A glutamine on a loop of the target, a NUDIX domain-containing protein from Actinomycetes, marks this binding site: the second and third helices of a 78-residue minibinder come together against it.

Target: MIRPRKRVAAYVIRDRRPGAELLVFDHVGMPEAGTQIPAGGVRPGEGLEAAVLREVEEETGLVTASVVRQVTVEDKPHPQTRQPRSTTFFHLQVPADTADAWNHTVRGEDGDAGMTFACRFLPLPLETALADEQDAWLGRVDARWTTGRVSGARPRRCGGRRSGGRRRRG

Starting binder: MSLTLDDDEDSEEFIRKAREIRVRGDAVGYSRLAWLLGLLKKRLERRLAADPDDAAARAEFAAYKRVLRRVRAELDAQ

Predicted structure:
């Protein structure tokens, strides 16, 4: 019997002039995976904050992140498998002198283990949405970080969302 | 499992994996399967966006939808 796992996702923020930036990664050699944030499953008995810090380290190599707060819990089924999925989004911060970009080979036991992620910081607000609508809750951290907030107008969210799912998977 | 659905064995591999996940409770296998299904969909969507008249991509997308229906059924089976 498969039980759906709790998951965590990380808005890792670097505060550096002229403003806040978000840690993202792309899968080297597989652009169709889209740009993502660190995320993954919570282990049995693992606290949610420990899980999100572990996922950040496994997927980006960063050990300097600290949890600021929980942002929201997203309860919706996986778009492809329909299995129940509960994702807790966290606001984390890293030092301003964190590297601007690097490659990291993913560790751990998720489906993307052994893959290489190209990590980098993007200025907030994002101009383009992330994979699996992972950027959806940035506005709950700071209302000015809602994606597509340029020229003073906030884009309306489209009801026909496309979700490919994921970063760890399999 | 393959990143394409070029033939029937590719499709059956996904179904067998879904059954193993259900029967054995394989959480790592589930994560890999879910990720691959999302990636396949995005790749087929890119091909059809680049050429909506791509008959091979349309056929493969139809196969993807059938596989997805069967995988969902296996994951939900008792």
């Amino acid at each position: 019997m498969i039980r759906p796992r709790k998951r965590v996702a990380a808005y890792v923020i670097r505060d550096r002039r002229p403003g806040a930036e978000l840690l993202v990664f792309d899968h080297v050699g597989m652009p169709e995976a889209g740009t993502q944030i660190p995320a993954g499953g919570v282990r049995p008995g693992e606290g949610l904050e420990a899980a999100v810090l572990r996922e950040v380290e496994e997927e980006t190599g960063l050990v300097t992140a600290s949890v600021v707060r929980q942002v929201t819990v997203e309860d919706k089924p996986h778009p492809q498998t329909r299995q129940p999925r509960s994702t807790t989004f966290f606001h984390l911060q890293v030092p301003a002198d964190t590297a601007d970009a690097w490659n990291h080979t993913v560790r751990g036991e998720d489906g993307d283990a052994g893959m290489t992620f190209a990590c980098r910081f993007l200025p907030l607000p994002l101009e383009t949405a992330l994979a699996d609508e992972q950027d959806a809750w940035l506005g709950r951290v700071d209302a000015r970080w809602t994606t597509g907030r340029v020229s003073g107008a906030r884009p309306r969210r489209c009801g026909g969302r496309r979700s490919g799912g994921r970063r760890r998977r399999g | 499992m393959s990143l394409t659905l070029d033939d029937d064995e590719d499709s059956e591999e996904f179904i067998r994996k879904a059954r193993e996940i259900r029967v054995r409770g394989d959480a790592v296998g589930y994560s890999r399967l879910a990720w691959l299904l999302g990636l396949l969909k995005k790749r087929l969507e890119r091909r059809l966006a680049a050429d909506p008249d791509d008959a091979a991509a349309r056929a493969e997308f139809a196969a993807y939808k059938r596989v997805l229906r069967r995988v969902r059924a296996e994951l939900d089976a008792q």

That glutamine is Q80. Helix 2 also reaches target M30, E32 and M115, while helix 3 lies against target T81 to Q83. All structures and effects on binding here come from computer modelling, not measurement. Each mutant alters the working design, the best binder so far, and is compared with it. Residues belong to the binder unless assigned to the target.

## Mutant 1

Problem: What follows from S to D at position 31 and K to V at position 41, both in helix 2?

Solution: The pair is expected to hurt badly. S31 grazes target G111 and K41 grazes target Q80, yet the mutant has no reliable placement. Such light contacts do not explain the loss.

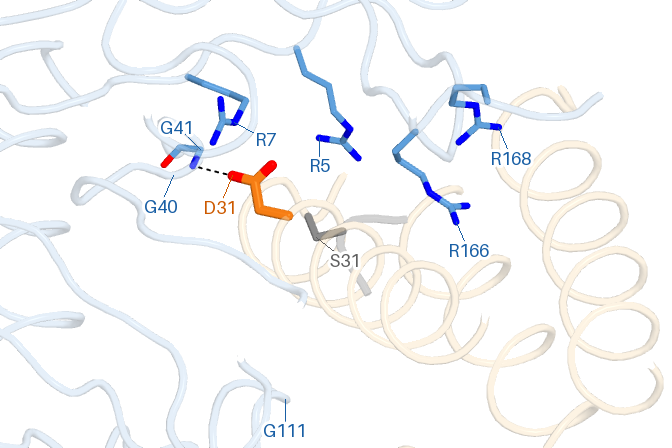
S to D at position 31 near target R7, G40 and G111, with the old side chain gray, the new one orange and the target blue. Dashes in these pictures mark polar contacts in a single prediction; some don't hold up in repeat predictions, and the text doesn't count them.

## Mutant 2

Problem: How does helix 2 take A to R at position 27 with K to R at position 42?

Solution: These substitutions are expected to hurt greatly, leaving the docking uncertain. A27 brushes target R5, and K42 brushes target E32. Repulsion between R27 and target R5 is plausible, though neither substitution is tested alone.

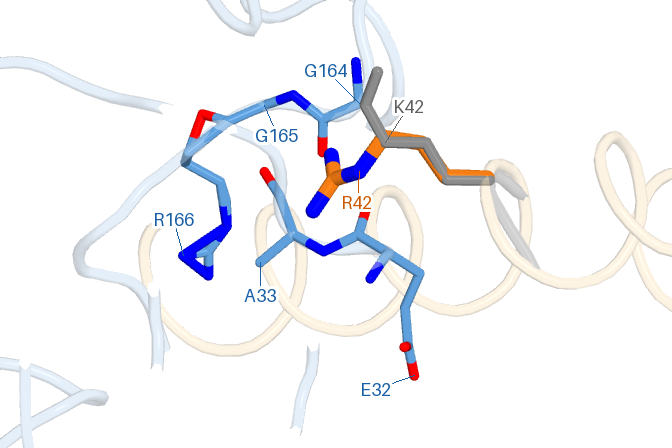
K to R at position 42 beside target E32 and A33.

## Mutant 3

Problem: What does R to Y at position 22, in helix 1, do?

Solution: It is expected to hurt severely, and no convincing complex emerges. R22 has no lasting contact with the target, so the interface offers no explanation.

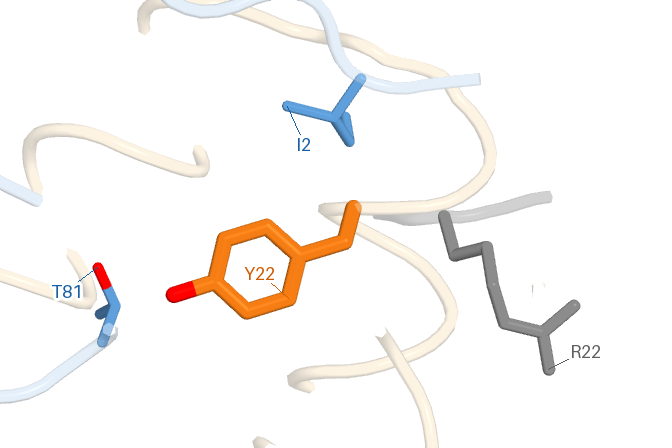
R to Y at position 22, with target I2 and T81.

## Mutant 4

Problem: What about A to D at position 27 with R to Y at position 32, also in helix 2?

Solution: Together they are expected to help, and both enter the working design. D27 forms a salt bridge with target R5, which alanine only brushed. Y32 loses the arginine's contact with target G111, the binder shifts, and K42 settles against target E32. The new charge pair is a likely contributor, but its effect is not isolated.

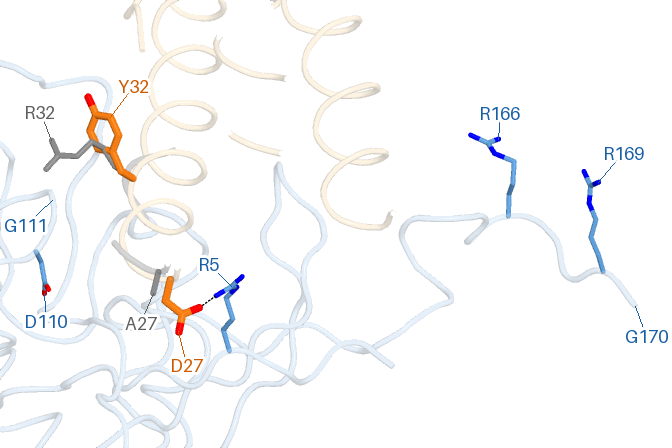
A to D at position 27 and R to Y at position 32, with target R5, D110 and G111.

## Mutant 5

Problem: How does G to R at position 38, midway along helix 2, fare?

Solution: Arginine here is expected to hurt a great deal. G38 sits just within reach of target Q80, and the mutant cannot be placed with confidence. There may be too little room for a long side chain.

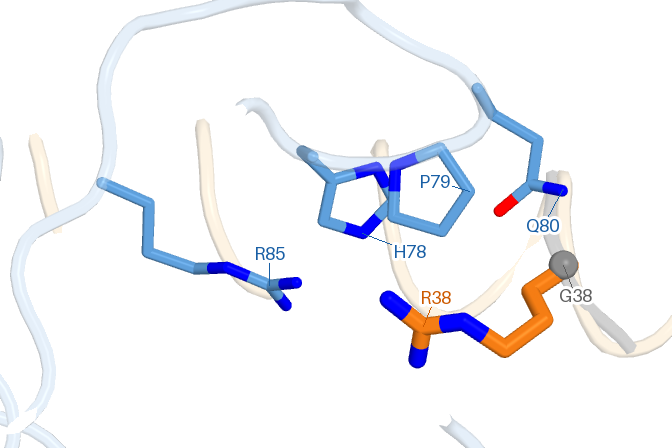
G to R at position 38 near target H78, P79 and Q80.

## Mutant 6

Problem: What comes of Y to R at position 32 with L to N at position 36, a helical turn away?

Solution: This combination is expected to help and is carried forward. Unlike the tyrosine, R32 rests against target D110, whose negative charge may suit it. Neither leucine nor asparagine at position 36 keeps hold of the target, so that substitution's share is unclear.

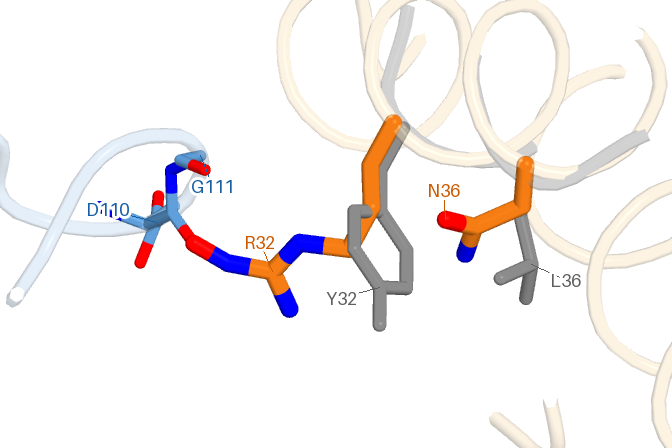
Y to R at position 32 and L to N at position 36, with target D110 and G111.

## Mutant 7

Problem: What happens with R to Y at position 32 and G to N at position 38?

Solution: They are expected to hurt sharply. Y32 lies against target G111 and D112 instead of D110, and N38 and Y64 gain hydrogen bonds to target Q80. However, R72 loses its hydrogen bond to the backbone of target P79. Crowding of that loop or loss of the charge at position 32 may outweigh the new bonds.

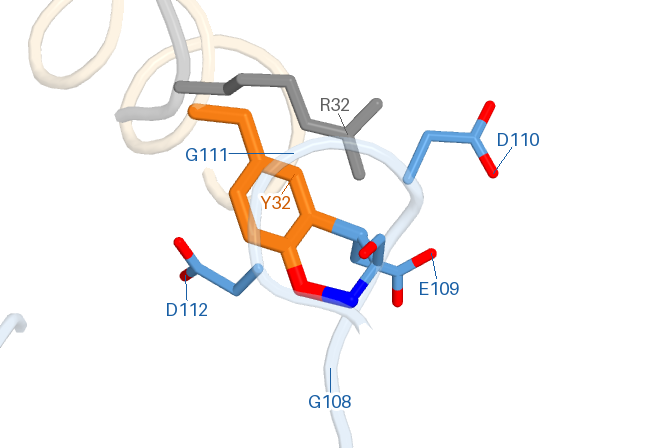
R to Y at position 32 beside target D110, G111 and D112.

## Mutant 8

Problem: What is the effect of K to D at position 42 with R to A at position 72, in helix 3?

Solution: The pair is expected to hurt heavily, with no dependable docking. In the working design, K42 hydrogen bonds to the backbone of target A33, and R72 to that of target P79 and Q80. Neither new side chain can donate such bonds, and D42 may repel target E32.

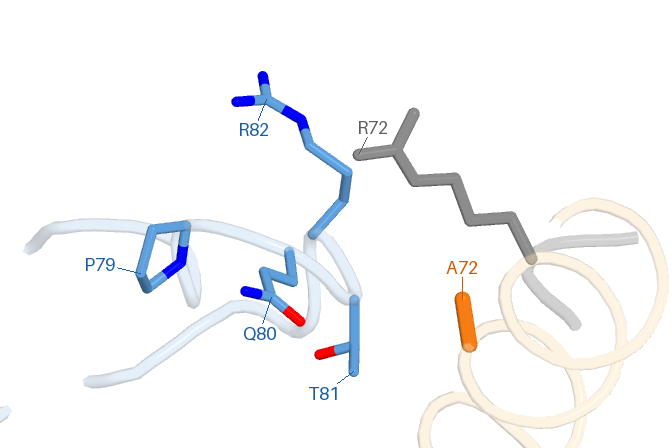
R to A at position 72 against target P79 to R82.

## Mutant 9

Problem: How does Y to H at position 30, in helix 2, compare?

Solution: Histidine is expected to help, and it joins the working design. Like tyrosine, it nestles against target R5, T81 and Q83 and hydrogen bonds to T81. Elsewhere, L3 meets target M30, while D27 presses against target R5 and bonds to the backbone of target K6. The smaller ring perhaps lets its neighbours approach more closely.

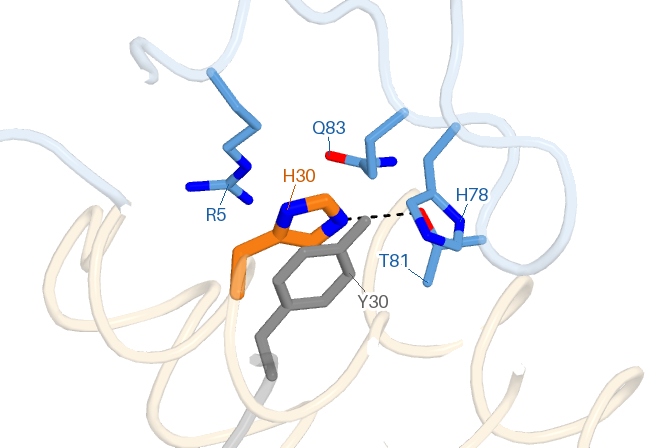
Y to H at position 30 among target R5, H78, T81 and Q83.

## Mutant 10

Problem: What does R to W at position 32 bring?

Solution: Tryptophan is expected to hurt badly, leaving the binder's position unresolved. R32 now only skims target E109, so direct contact explains little. A positive, flexible side chain may suit this acidic loop better than a bulky ring.

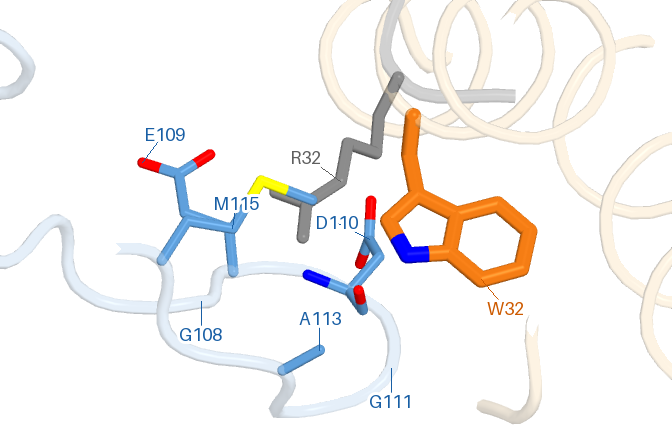
R to W at position 32 near target E109, D110 and M115.

## Mutant 11

Problem: How does helix 3 respond to L to Y at position 68?

Solution: The substitution is expected to hurt greatly. L68 leans on target Q80, whereas the mutant finds no trustworthy fit. The longer, rigid tyrosine probably crowds the loop.

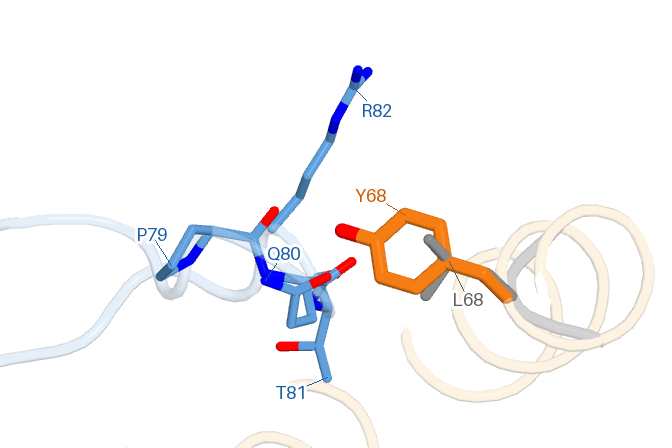
L to Y at position 68 beside target Q80 and T81.

## Mutant 12

Problem: What about L to G at position 3, in the binder's opening loop?

Solution: This is expected to hurt severely, and the complex becomes uncertain. L3 covers target M30, and glycine has no side chain to supply that hydrophobic contact, which may account for the loss.

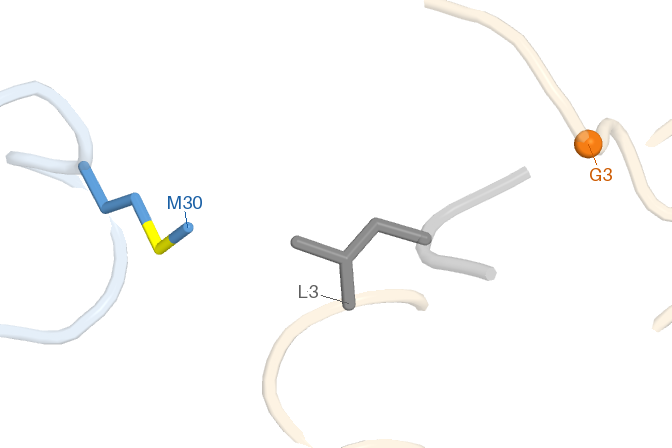
L to G at position 3 beside target M30.

## Mutant 13

Problem: What follows from D to A at position 27 with R to A at position 72?

Solution: The alanines are expected to hurt a great deal, with no reliable placement. D27 forms salt bridges with target R3 and R5, while R72 bonds to the backbone of target Q80 and lies along T81 and R82. A methyl group offers neither charge nor hydrogen bonding, so either substitution could be responsible.

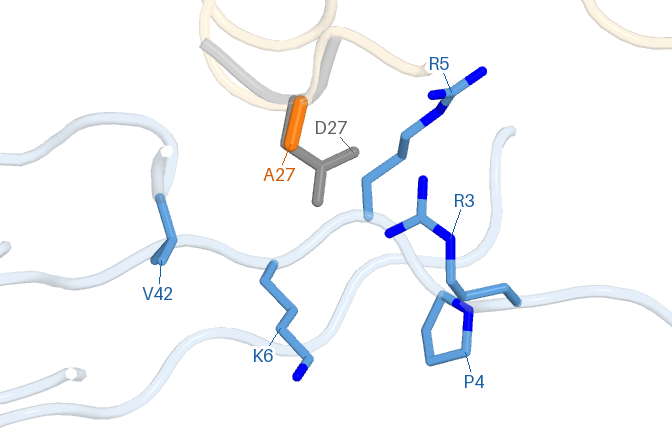
D to A at position 27 near target R3, R5 and K6.

## Mutant 14

Problem: How do L to P at position 39 and R to Y at position 72 fare?

Solution: Together they are expected to hurt heavily, and the docking is unresolved. L39 rests on target E32 and A33, and proline may distort helix 2 there. Tyrosine may also fail to reproduce the arginine's bond to the backbone of target Q80.

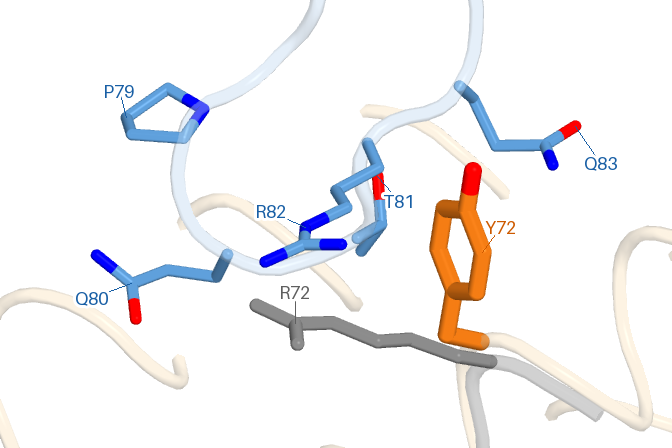
R to Y at position 72 against target P79 to Q83.

## Mutant 15

Problem: What happens with D to E at position 27 and K to R at position 42?

Solution: Although both preserve charge, the pair is expected to hurt. E27 still touches target R5 but lacks the aspartate's salt bridges and backbone bond. R42 bonds to the backbone of target E32, giving up the lysine's salt bridge with target D132. The binder shifts, parting L3 from target M30 and V28 from target G41 and R43. Side-chain length and shape appear to matter alongside charge.

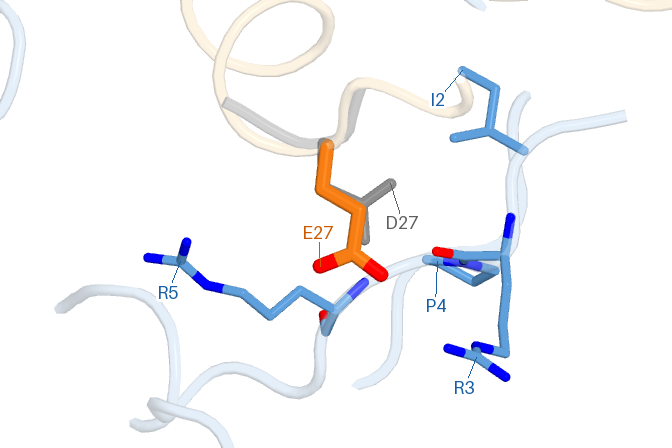
D to E at position 27 near target R3 and R5, with the old binder overlaid on the new placement.

## Mutant 16

Problem: What comes of V to S at position 28 and H to S at position 30, early in helix 2?

Solution: The serines are expected to hurt sharply. S28 keeps target G41 but loses V42 and R43. S30 keeps target R5 but loses T81 and Q83, hydrogen bond included. Serine seems too small to fill these spaces.

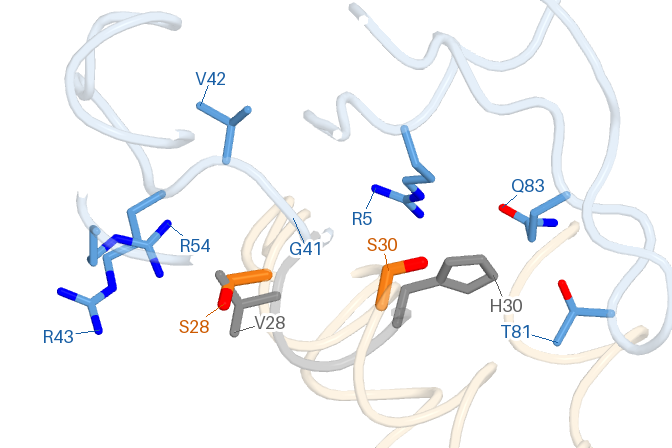
V to S at position 28 and H to S at position 30, with target R5, G41 to R43, T81 and Q83.

## Mutant 17

Problem: What is the effect of K to R at position 42 with L to S at position 75, in helix 3?

Solution: These are expected to hurt badly, and no convincing complex forms. K42 pairs with target D132, and L75 sits against target T81 and Q83. Altered salt-bridge geometry, lost leucine packing or both could be the cause.

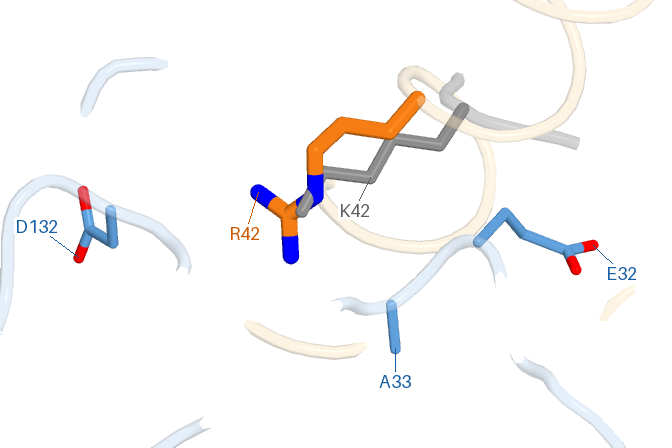
K to R at position 42 near target E32, A33 and D132.

## The resulting design

Mutant 9 is the best overall and is predicted to bind far better than the start. It carries A to D at position 27, Y to H at position 30 and L to N at position 36.

Its sequence: MSLTLDDDEDSEEFIRKAREIRVRGDDVGHSRLAWNLGLLKKRLERRLAADPDDAAARAEFAAYKRVLRRVRAELDAQ

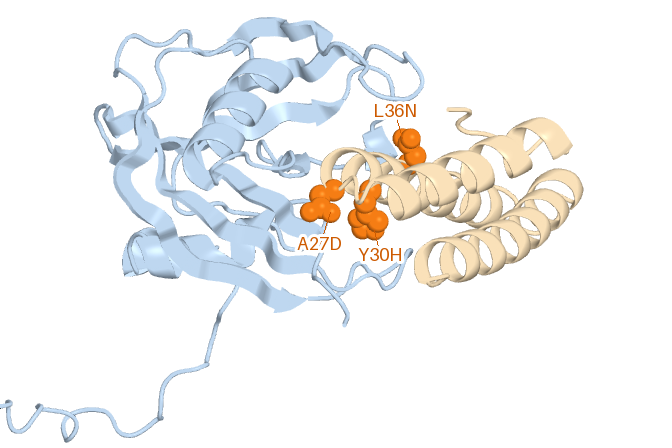
The whole complex, with the target pale blue, the binder pale orange and side chains that differ from the start as orange spheres.

The predictions favor a binder that matches the target's local charges: a short acid at position 27 for target R3 and R5, arginine at 32 near the acidic loop, and lysine at 42 for target D132, with binder R43 and R46 facing target E32. Around target Q80 to Q83, they favor histidine at 30, glycine at 38, leucines at 68 and 75, and an arginine at 72 that reaches the backbone. L3, V28 and L39 supply nonpolar packing.

They disfavor added bulk at 38 or 68, tryptophan at 32, tyrosine at 22 and glycine at 3. Paired substitutions also suggest, less directly, avoiding a longer or positive residue at 27, proline within helix 2, and trimming the side chains that fill the interface.